# Meeting a Mixed Oily and Acidic Patch with a Nanobody

The surface under the binder was a mixed one. Part of it was oily, built from strand and loop residues, and part was acidic, with aspartates and a glutamate close by. It belonged to a DUF6036 domain-containing protein from Actinomycetes, and the binder was a nanobody, a single antibody domain that reaches its target mostly through three loops, CDR1, CDR2 and CDR3. No laboratory measurements stand behind this talk: the structures and the binding effects were all computed, and whether any of these designs really binds is unknown.

Target sequence: MRRSELEHAIRAATEIIRQDAVFIIGSQAILGSFTEDELPAEATRSEEVDIAPMQDDDAQSLATQLDAAIGEMSHFHETHGFYVQGVDLDQAVLPAGWEHRLVKVNNANTLGRTGLCLEPHDLCVAKLIACRAKDHLFVGALLEHGLVNREILAERLLTVSNDDVRRDRALSLVRSASQI

Starting binder sequence: QVQLQESGGGLVQAGGSLTLSCAVSGLIFIIYSMGWFRQAPGKEREFVAAISWDGRSTYYTDSVKGRFTISRDNAKNTVFLQMNSLKPEDTAVYYCAAGLRASVRLMRNENAINYWGQGTQVTVSS

Folding the sequences together gives this model.
């Protein structure tokens, strides 16, 4: 995906759910901090933009509206070659302080609406916790290109308190001399 | 550093009006619900009003309904409390409060508050 497609996703999602801001999580949140020209191919491969609504009480209903209008296999996906997946932010495992590090995307292309992207290290922590093969490739590529710092990843993983098993596994991977 | 800085307090006669402001810095303002609490001398701090992140929902304690109006300006990172028809019973230190992703009803609970201002004195004389 490209930065302009992320901006398009923010514009479309905010219009559909009638909110002026959304959270951006998952791999394409990285486009909040870097352009596609600055990123390895592994970081921009996905066609999916994971978007969470701001409202807690309605978050699941609003996420379902996103899926219906601009989700996978929608007319939007067919027309534009990318799609939005509505998600619930409360399902993500995030390090302490993530809310202070969000990267704001708001410009003329978003029509003044705001995407709040996970900061690259917080994004990588979430992926290390998820521990899928594609997540390891994503994190490994960012580490190799110097776009995230291994010591910062370890520090943030230590603040994860709600899944000791997955946190400790992720810490072991980050602290290993081997590549992820 | 997160800072919540109240202003606009002072001395006013009963039946008068004041507007409190709270300037917020060091946080991403639009992910917080905002509120006002107050504490009279010798009493526990009590909830006054709350407003949602987008300004679309508000909630007031019963004693201020119809007299106080909470609002926010997300472009200026500022929350306001317009206080009309002031009574001596409204005399208190007023605190600005920020609750991460809290509903306006949840803002009544101090456990939902992540950050507090230092307070501004409002004194209503007879």
């Amino acid at each position: 995906m490209r930065r302009s497609e992320l901006e398009h996703a923010i514009r479309a999602a905010t219009e559909i759910i009638r909110q002026d801001a959304v959270f951006i999580i998952g791999s394409q949140a990285i486009l909040g901090s870097f352009t596609e020209d600055e990123l390895p191919a592994e970081a921009t491969r996905s066609e999916e933009v994971d978007i969470a609504p701001m409202q807690d009480d309605d978050a699941q209903s609003l996420a379902t509206q996103l899926d219906a209008a601009i989700g996978e296999m929608s007319h939007f996906h067919e027309t534009h070659g990318f799609y939005v997946q509505g998600v619930d932010l409360d399902q993500a495992v995030l390090p302490a302080g993530w809310e202070h590090r969000l990267v704001k995307v708001n410009n003329a292309n978003t029509l003044g609406r705001t995407g709040l992207c996970l900061e690259p290290h917080d994004l990588c922590v979430a992926k290390l916790i998820a521990c899928r093969a594609k997540d390891h490739l994503f994190v490994g590529a960012l580490l190799e290109h110097g776009l995230v710092n291994r010591e910062i990843l370890a520090e943030r993983l230590l603040t994860v308190s709600n899944d000791d098993v997955r946190r400790d596994r992720a810490l072991s991977l980050v602290r290993s001399a081997s590549q992820i | 550093q997160v800072q919540l800085q109240e202003s606009g307090g002072g001395l006013v006669q009963a039946g008068g009006s004041l507007t409190l402001s709270c300037a917020v810095s060091g946080l991403i303002f639009i992910i917080y619900s905002m509120g006002w609490f107050r504490q009279a001398p010798g009493k526990e701090r009590e909830f006054v009003a709350a407003i949602s992140w987008d300004g679309r929902s508000t909630y007031y304690t019963d004693s201020v309904k119809g007299r106080f109006t909470i609002s926010r300006d997300n472009a200026k990172n500022t929350v306001f409390l317009q206080m009309n028809s002031l009574k001596p019973e409204d005399t208190a230190v007023y605190y600005c409060a920020a609750g991460l992703r809290a509903s306006v009803r949840l803002m009544r609970n101090e456990n939902a508050i992540n950050y507090w201002g230092q307070g501004t004195q409002v004194t209503v004389s007879s």

Residues are numbered sequentially along each chain, not by an antibody scheme.

On the target, the oily part included Phe23 and Leu116 in strands and Met54 and Leu102 in loops. The acidic part included Asp56 in a loop and Asp90 and Glu99 in helices. In the starting model, the binder's CDR1 placed Ile28 against Leu102, Ile30 against Thr114 and Leu116, and Ile31 against Phe23, Met54 and Glu99. From CDR2, Trp53 covered Gln19, Ala21, Met54 and Gln55, while the side chain of Arg56 hydrogen-bonded to the backbone of Arg18. From CDR3, Leu100 met Glu99, Arg101 formed salt bridges with Asp56 and Asp90, and Tyr115 hydrogen-bonded to His100. This was the first working design.

## 1. Isoleucine 28 to valine, isoleucine 30 to arginine, isoleucine 31 to glutamine

Here was the call for isoleucine 28 to valine, isoleucine 30 to arginine and isoleucine 31 to glutamine together: binding was predicted to be far down. The working design stayed as it was. All three positions sit in CDR1, where the isoleucines had lain against Leu102, Thr114, Leu116, Phe23 and Met54 of the target. The model of this mutant was too uncertain to show what replaced those contacts. Putting a charged and a polar side chain among oily residues probably hurt, but the three substitutions came together and cannot be separated.

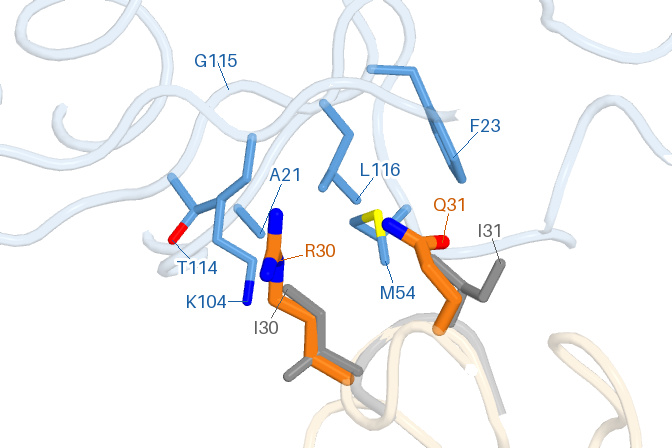
Close-up of isoleucine 31 to glutamine and isoleucine 30 to arginine, laid onto the earlier design's pose, with the old side chains in gray, the new ones in orange and target residues including Phe23, Met54, Thr114 and Leu116 in blue. Dashes in these pictures mark polar contacts in a single prediction; the text counts only contacts that most of the models share.

## 2. Tyrosine 32 to aspartate

Probably, tyrosine 32 to aspartate left the binder binding the target much less tightly, so the working design was kept. Tyr32, in CDR1, had made only light contact with Glu99 and His100 of the target. No trustworthy placement came out for Asp32. An acidic side chain near the target's Glu99 would be expected to meet repulsion, and the aromatic ring was lost as well.

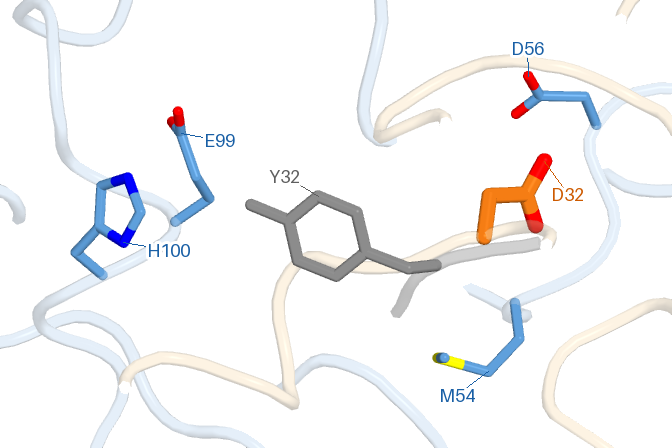
Close-up of tyrosine 32 to aspartate, laid onto the earlier design's pose, with target residues Met54, Asp56, Glu99 and His100.

## 3. Alanine 102 to leucine

When introduced into this binder, alanine 102 to leucine was predicted to improve binding to the target, and the mutant became the working design. Position 102 is in CDR3. Ala102 had no steady contact with the target, whereas Leu102 of the binder grazed the target's Gln55. A larger nonpolar side chain may have covered a little more surface, though so light a contact does not fully account for the gain.

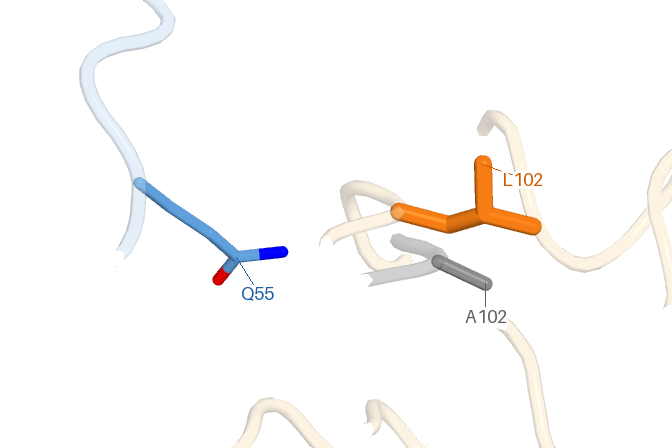
Close-up of alanine 102 to leucine, with target residue Gln55.

## 4. Asparagine 111 to aspartate

With asparagine 111 to aspartate, the binder was expected to bind about as tightly as before. The mutant was not carried forward. Residue 111 lies in CDR3, and neither the asparagine nor the aspartate held a steady contact with the target. The new negative charge was probably too far from the target to matter much.

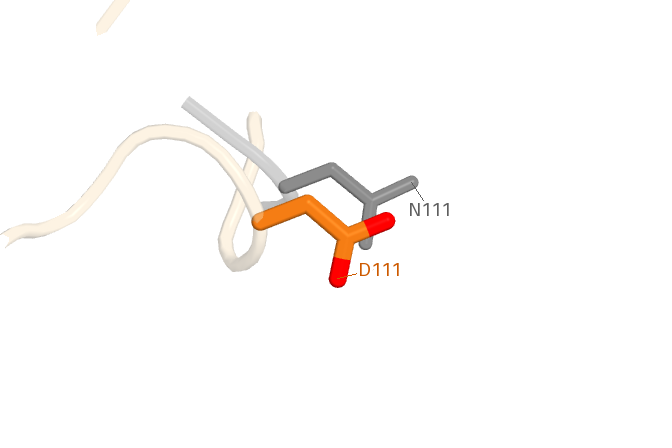
Close-up of asparagine 111 to aspartate, with no target residue close enough to be drawn.

## 5. Tryptophan 53 to glutamine, leucine 100 to asparagine, leucine 102 to glutamine

On this prediction, tryptophan 53 to glutamine, leucine 100 to asparagine and leucine 102 to glutamine would together make binding much weaker. The working design did not change. In CDR2, Trp53 had covered Gln19, Asp20, Ala21, Met54 and Gln55 of the target; Gln53 kept only Met54. In CDR3, Asn100 exchanged Leu100's packing against Glu99 for a hydrogen bond to it, and Gln102 lost the slight touch on Gln55. The binder's Ile31 also came away from the target's Leu102. The loss of a broad aromatic surface at position 53 is a likely contributor, but this mutant cannot divide the blame.

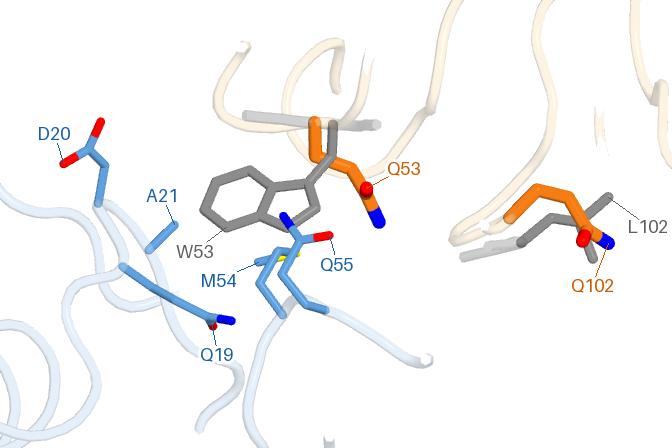
Close-up of tryptophan 53 to glutamine and leucine 102 to glutamine, with target residues Gln19, Asp20, Ala21, Met54 and Gln55.

## 6. Isoleucine 30 to valine

Here was the call for isoleucine 30 to valine: binding was predicted to be far down, and the working design stood. This was a single substitution in CDR1, and a small one. Ile30 had rested against Thr114 and Leu116 of the target, while Val30 made only faint contact with Met54 and Leu116. Nearby, Ile31 lost Leu102, and Trp53 lost Asp20 and Ala21. The shorter side chain probably filled this oily spot less well.

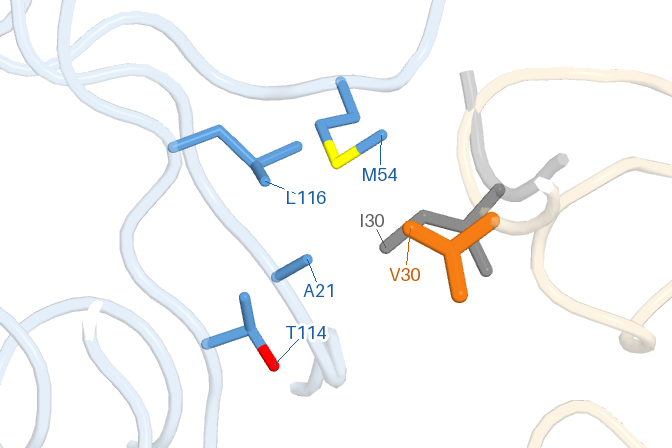
Close-up of isoleucine 30 to valine, with target residues Ala21, Met54, Thr114 and Leu116.

## 7. Isoleucine 28 to valine, serine 33 to glycine, tyrosine 115 to histidine

Probably, isoleucine 28 to valine, serine 33 to glycine and tyrosine 115 to histidine left the binder binding the target much less tightly. The mutant was set aside. In CDR1, Ile28 had packed against the target's Leu102; Val28 instead brushed Glu99, Lys104 and Leu116. Residue 33, also in CDR1, had no steady contact before or after. In CDR3, His115 failed to keep Tyr115's hydrogen bond to His100, and Trp53 let go of Gln55. Losing that hydrogen bond may have contributed, but the substitutions were not tested apart.

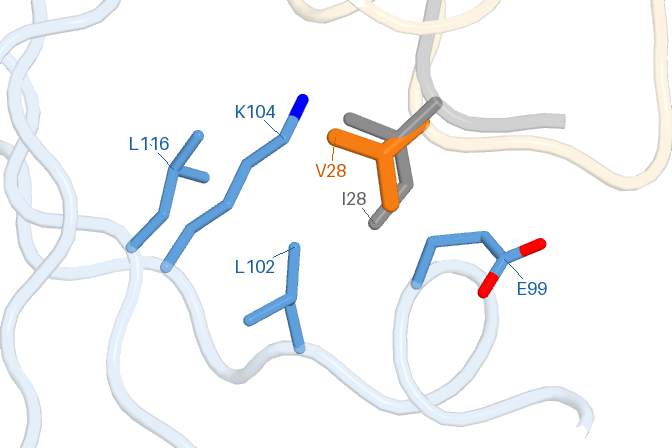
Close-up of isoleucine 28 to valine, with target residues Glu99, Leu102, Lys104 and Leu116.

## 8. Isoleucine 30 to histidine, isoleucine 31 to leucine, leucine 100 to proline

When introduced into this binder, isoleucine 30 to histidine, isoleucine 31 to leucine and leucine 100 to proline were together predicted to impair binding severely. The working design carried on unchanged. The two CDR1 isoleucines had covered Thr114 and Leu116, and Phe23, Met54, Glu99 and Leu102, while Leu100 in CDR3 had met Glu99. The new arrangement could not be modelled with confidence. A more polar residue at 30 may have suited the oily surroundings poorly, but the effects of the three remain tangled.

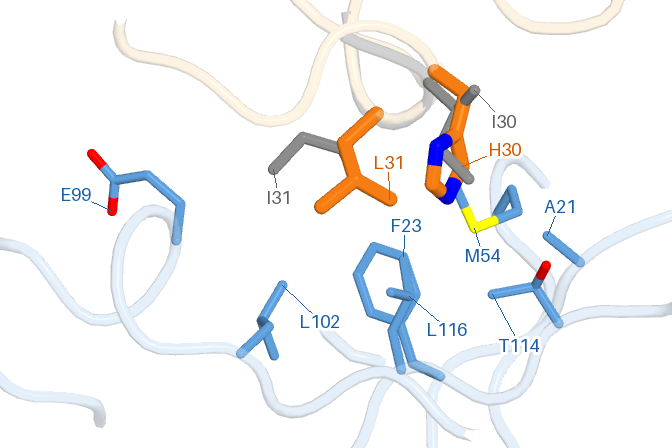
Close-up of isoleucine 31 to leucine and isoleucine 30 to histidine, laid onto the earlier design's pose, with target residues including Phe23, Met54, Leu102 and Leu116.

## 9. Glycine 26 to serine, isoleucine 28 to tyrosine, arginine 101 to leucine

With glycine 26 to serine, isoleucine 28 to tyrosine and arginine 101 to leucine, the binder was expected to bind far less tightly, and the working design was retained. In CDR1, Gly26 had lightly met His100 and Ile28 had sat against Leu102. In CDR3, Arg101 had done more: it packed against Phe23 and Leu89, hydrogen-bonded to the backbone of Met54 and formed a salt bridge with Asp90. The mutant's own contacts could not be read reliably. Leucine has no charge with which to pair with an aspartate, a probable part of the cost, though not a proven one among three changes.

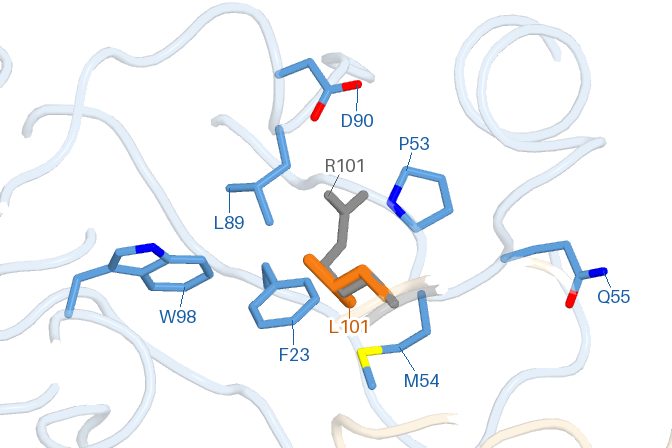
Close-up of arginine 101 to leucine, with target residues including Phe23, Met54, Leu89 and Asp90.

## 10. Isoleucine 31 to arginine

On this prediction, isoleucine 31 to arginine would make binding much weaker. The mutant went no further. Ile31, in CDR1, had packed against Phe23, Met54, Glu99 and Leu102 of the target. Where Arg31 would settle remained unclear in the model. Although Glu99 is acidic, the other three neighbors are oily, and a long charged side chain probably fitted badly among them.

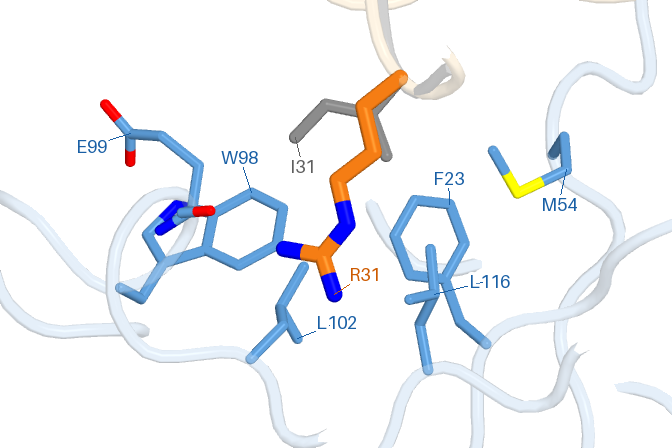
Close-up of isoleucine 31 to arginine, laid onto the earlier design's pose, with target residues including Phe23, Met54, Glu99 and Leu102.

## 11. Isoleucine 31 to valine

Here was the call for isoleucine 31 to valine: binding was predicted to be up, and this mutant became the working design. At the same CDR1 position, Val31 kept Phe23 and Met54 but gave up Glu99 and Leu102. The neighboring Ile30 picked up Met54. The smaller side chain may have let its neighbor settle better, though the contact list alone, with two losses and one gain, does not explain the improvement.

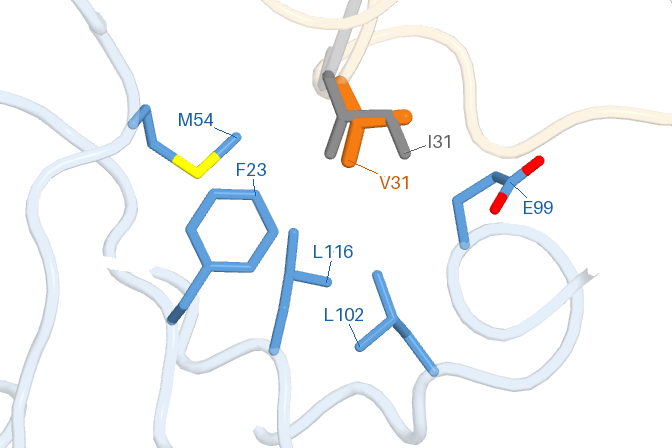
Close-up of isoleucine 31 to valine, with target residues Phe23, Met54, Glu99, Leu102 and Leu116.

## 12. Leucine 106 to lysine

Probably, leucine 106 to lysine left the binder binding the target about as tightly as before, so it was not adopted. Leu106, in CDR3, had no steady target contact. Lys106 formed a salt bridge with Asp56, and the side chain of Arg101 gained a hydrogen bond to the backbone of Pro53. The charges matched, yet little predicted benefit followed; giving up water around those charged groups may have offset the gain.

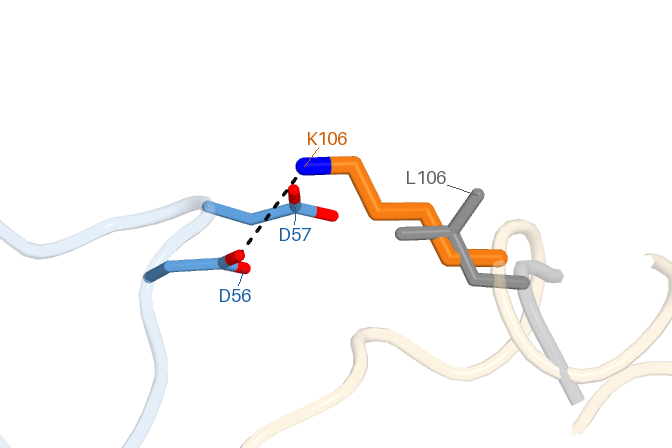
Close-up of leucine 106 to lysine, with target residues Asp56 and Asp57.

## 13. Serine 33 to alanine

When introduced into this binder, serine 33 to alanine was predicted to have almost no effect on binding to the target. The working design remained in place. Residue 33, in CDR1, lacked a steady target contact in either form. Arg101 nevertheless gained a side-chain hydrogen bond to the backbone of Pro53, a backbone-to-backbone hydrogen bond with Asp56, and packing against Asp56. Why those additions brought no clear advantage cannot be read from the contacts.

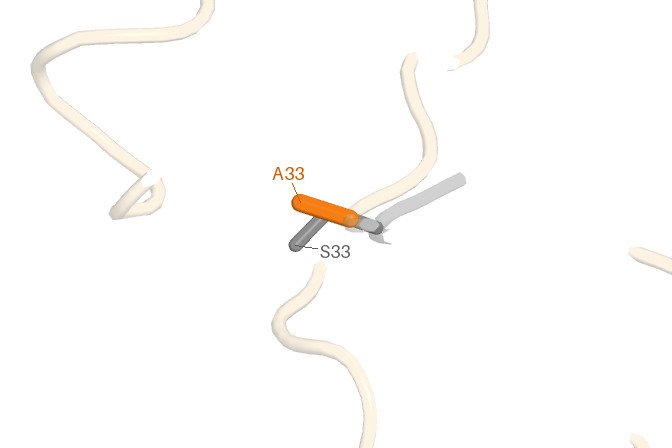
Close-up of serine 33 to alanine, with no target residue close enough to be drawn.

## 14. Serine 33 to alanine, leucine 106 to lysine, arginine 108 to glutamate

With serine 33 to alanine, leucine 106 to lysine and arginine 108 to glutamate, the binder was expected to bind more tightly, and all three were carried into the working design. Lys106 again paired with Asp56, and Arg101 again gained its bonds to Pro53 and Asp56. Ala33 and Glu108, the latter in CDR3, had no steady target contact. The first two substitutions had each looked neutral alone, and the third had not been tried alone, so the gain belongs to the set. The contacts do not show what the glutamate added, if anything.

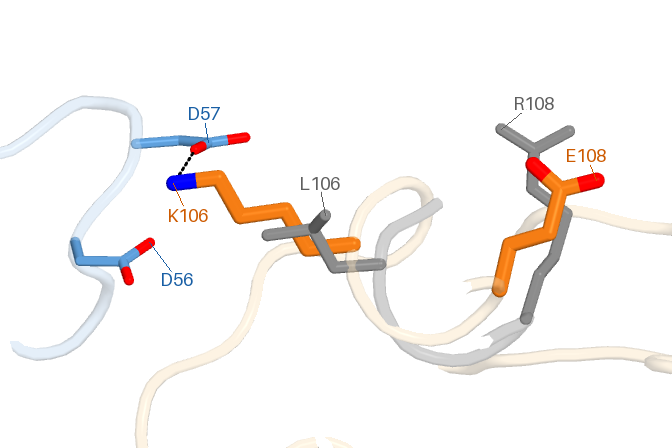
Close-up of leucine 106 to lysine and arginine 108 to glutamate, with target residues Asp56 and Asp57.

## 15. Tyrosine 32 to asparagine

On this prediction, tyrosine 32 to asparagine would make binding much weaker, and the working design was left alone. The slight contacts of Tyr32 with Glu99 and His100 vanished. Elsewhere, Val31 lost Met54, and Arg101 lost its hydrogen bonds to the backbones of Pro53 and Asp56, while Trp53 gained Gln55 and Arg101 gained Trp98. Asparagine carries no charge, so repulsion cannot be the whole story at this position; the missing aromatic ring is the likelier common factor.

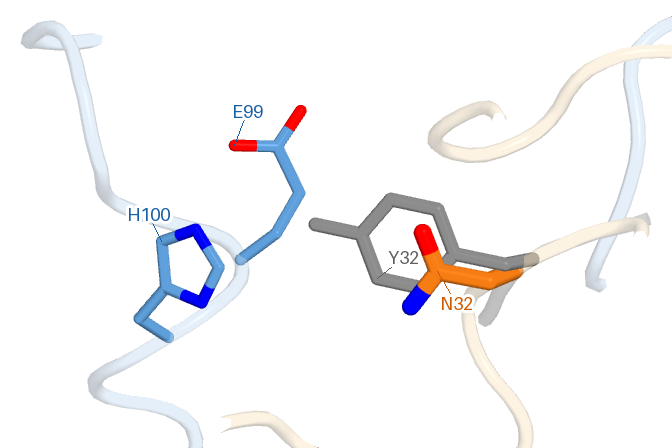
Close-up of tyrosine 32 to asparagine, with target residues Glu99 and His100.

## 16. Valine 31 to threonine

Here was the call for valine 31 to threonine: binding was predicted to be about flat, and valine stayed in the working design. Thr31 held the same two target residues, Phe23 and Met54. Ser103 gained contact with Gln55, but Lys106 lost its salt bridge with Asp56. Threonine is close to valine in size, which probably explains why the local contacts survived.

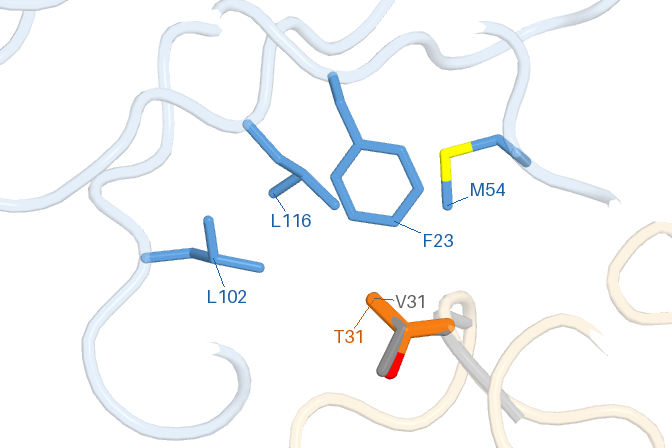
Close-up of valine 31 to threonine, with target residues Phe23, Met54, Leu102 and Leu116.

## 17. Arginine 101 to tyrosine

Probably, arginine 101 to tyrosine left the binder binding the target less tightly, and arginine was kept. Tyr101 was hardly idle: it lay against Phe23, Met54, Gln55, Asp56, Leu89 and Asp90, kept the backbone bond with Asp56 and added a hydrogen bond to Asp88. It lost the salt bridge with Asp90 and the side-chain hydrogen bonds to the backbones of Pro53 and Met54, and Val31 lost Met54. The broader contact probably did not make up for the missing positive charge.

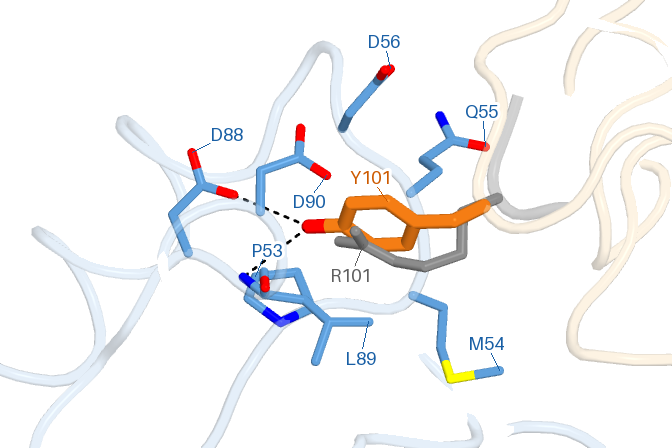
Close-up of arginine 101 to tyrosine, with target residues including Met54, Asp56, Asp88 and Asp90.

## 18. Isoleucine 28 to leucine

When introduced into this binder, isoleucine 28 to leucine was predicted to impair binding to the target, and the working design kept its isoleucine. Leu28 held on to the target's Leu102 and added Leu116, but Ile30 lost Leu116, and Trp53 gained Gln55. The two side chains are equal in size but differ in branching, so the new shape may have displaced Ile30 from its place.

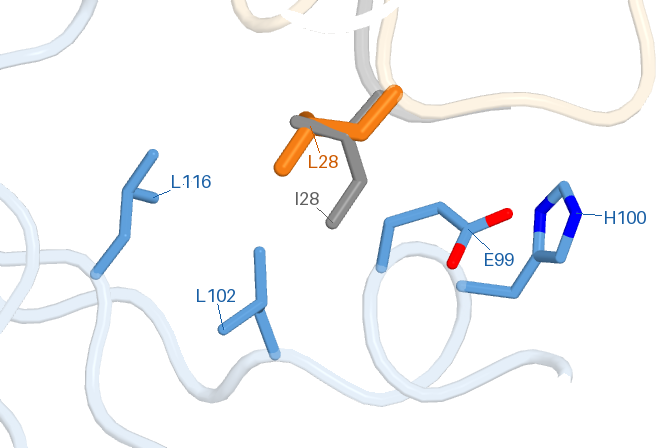
Close-up of isoleucine 28 to leucine, with target residues Glu99, His100, Leu102 and Leu116.

## The design at the end

The overall best was the working design from mutant 14. It differed from the start by alanine 102 to leucine, isoleucine 31 to valine, serine 33 to alanine, leucine 106 to lysine and arginine 108 to glutamate, and its predicted binding was far better than the starting binder's.

Final binder sequence: QVQLQESGGGLVQAGGSLTLSCAVSGLIFIVYAMGWFRQAPGKEREFVAAISWDGRSTYYTDSVKGRFTISRDNAKNTVFLQMNSLKPEDTAVYYCAAGLRLSVRKMENENAINYWGQGTQVTVSS

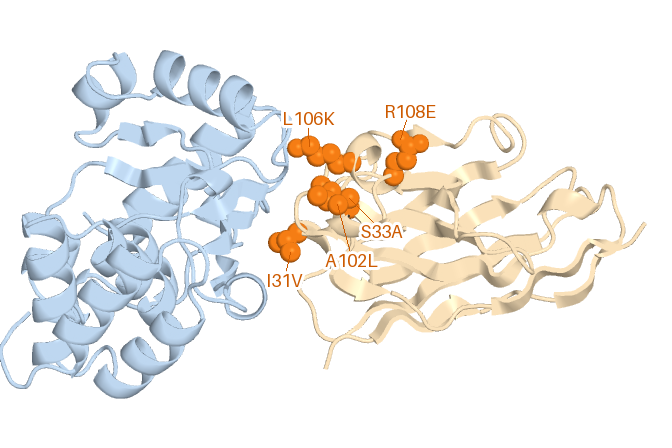
The whole final complex, with the target in pale blue, the binder in pale orange and the side chains that differ from the start as orange spheres.

## What this target wants from a binder

The predictions favored an oily CDR1 against Phe23, Met54, Leu102 and Leu116. Position 30 wanted isoleucine, since even valine was costly. Position 28 also favored isoleucine over leucine; its other replacements were tested only in groups. Position 31 favored a compact side chain, with valine ahead of isoleucine and threonine about level with valine, and arginine was a poor choice. Tyrosine 32 looked important despite its few contacts, as both aspartate and asparagine were costly.

In CDR3, the predictions favored arginine at 101, where a positive charge could meet Asp90, and leucine over alanine at 102. Lysine at 106 could pair with Asp56, but its benefit appeared only alongside alanine 33 and glutamate 108. Trp53, Leu100 and Tyr115 had plausible roles in their contacts, but their replacements were tried only in groups, so the case for keeping them is weaker. Arg56 was never varied.

What to avoid, on these predictions, is polarity or charge pushed into the oily CDR1 contacts, trimming at position 30, and the loss of positive charge at 101. A new contact was no guarantee of a gain: several mutants added contacts and were still predicted to bind no better, or worse.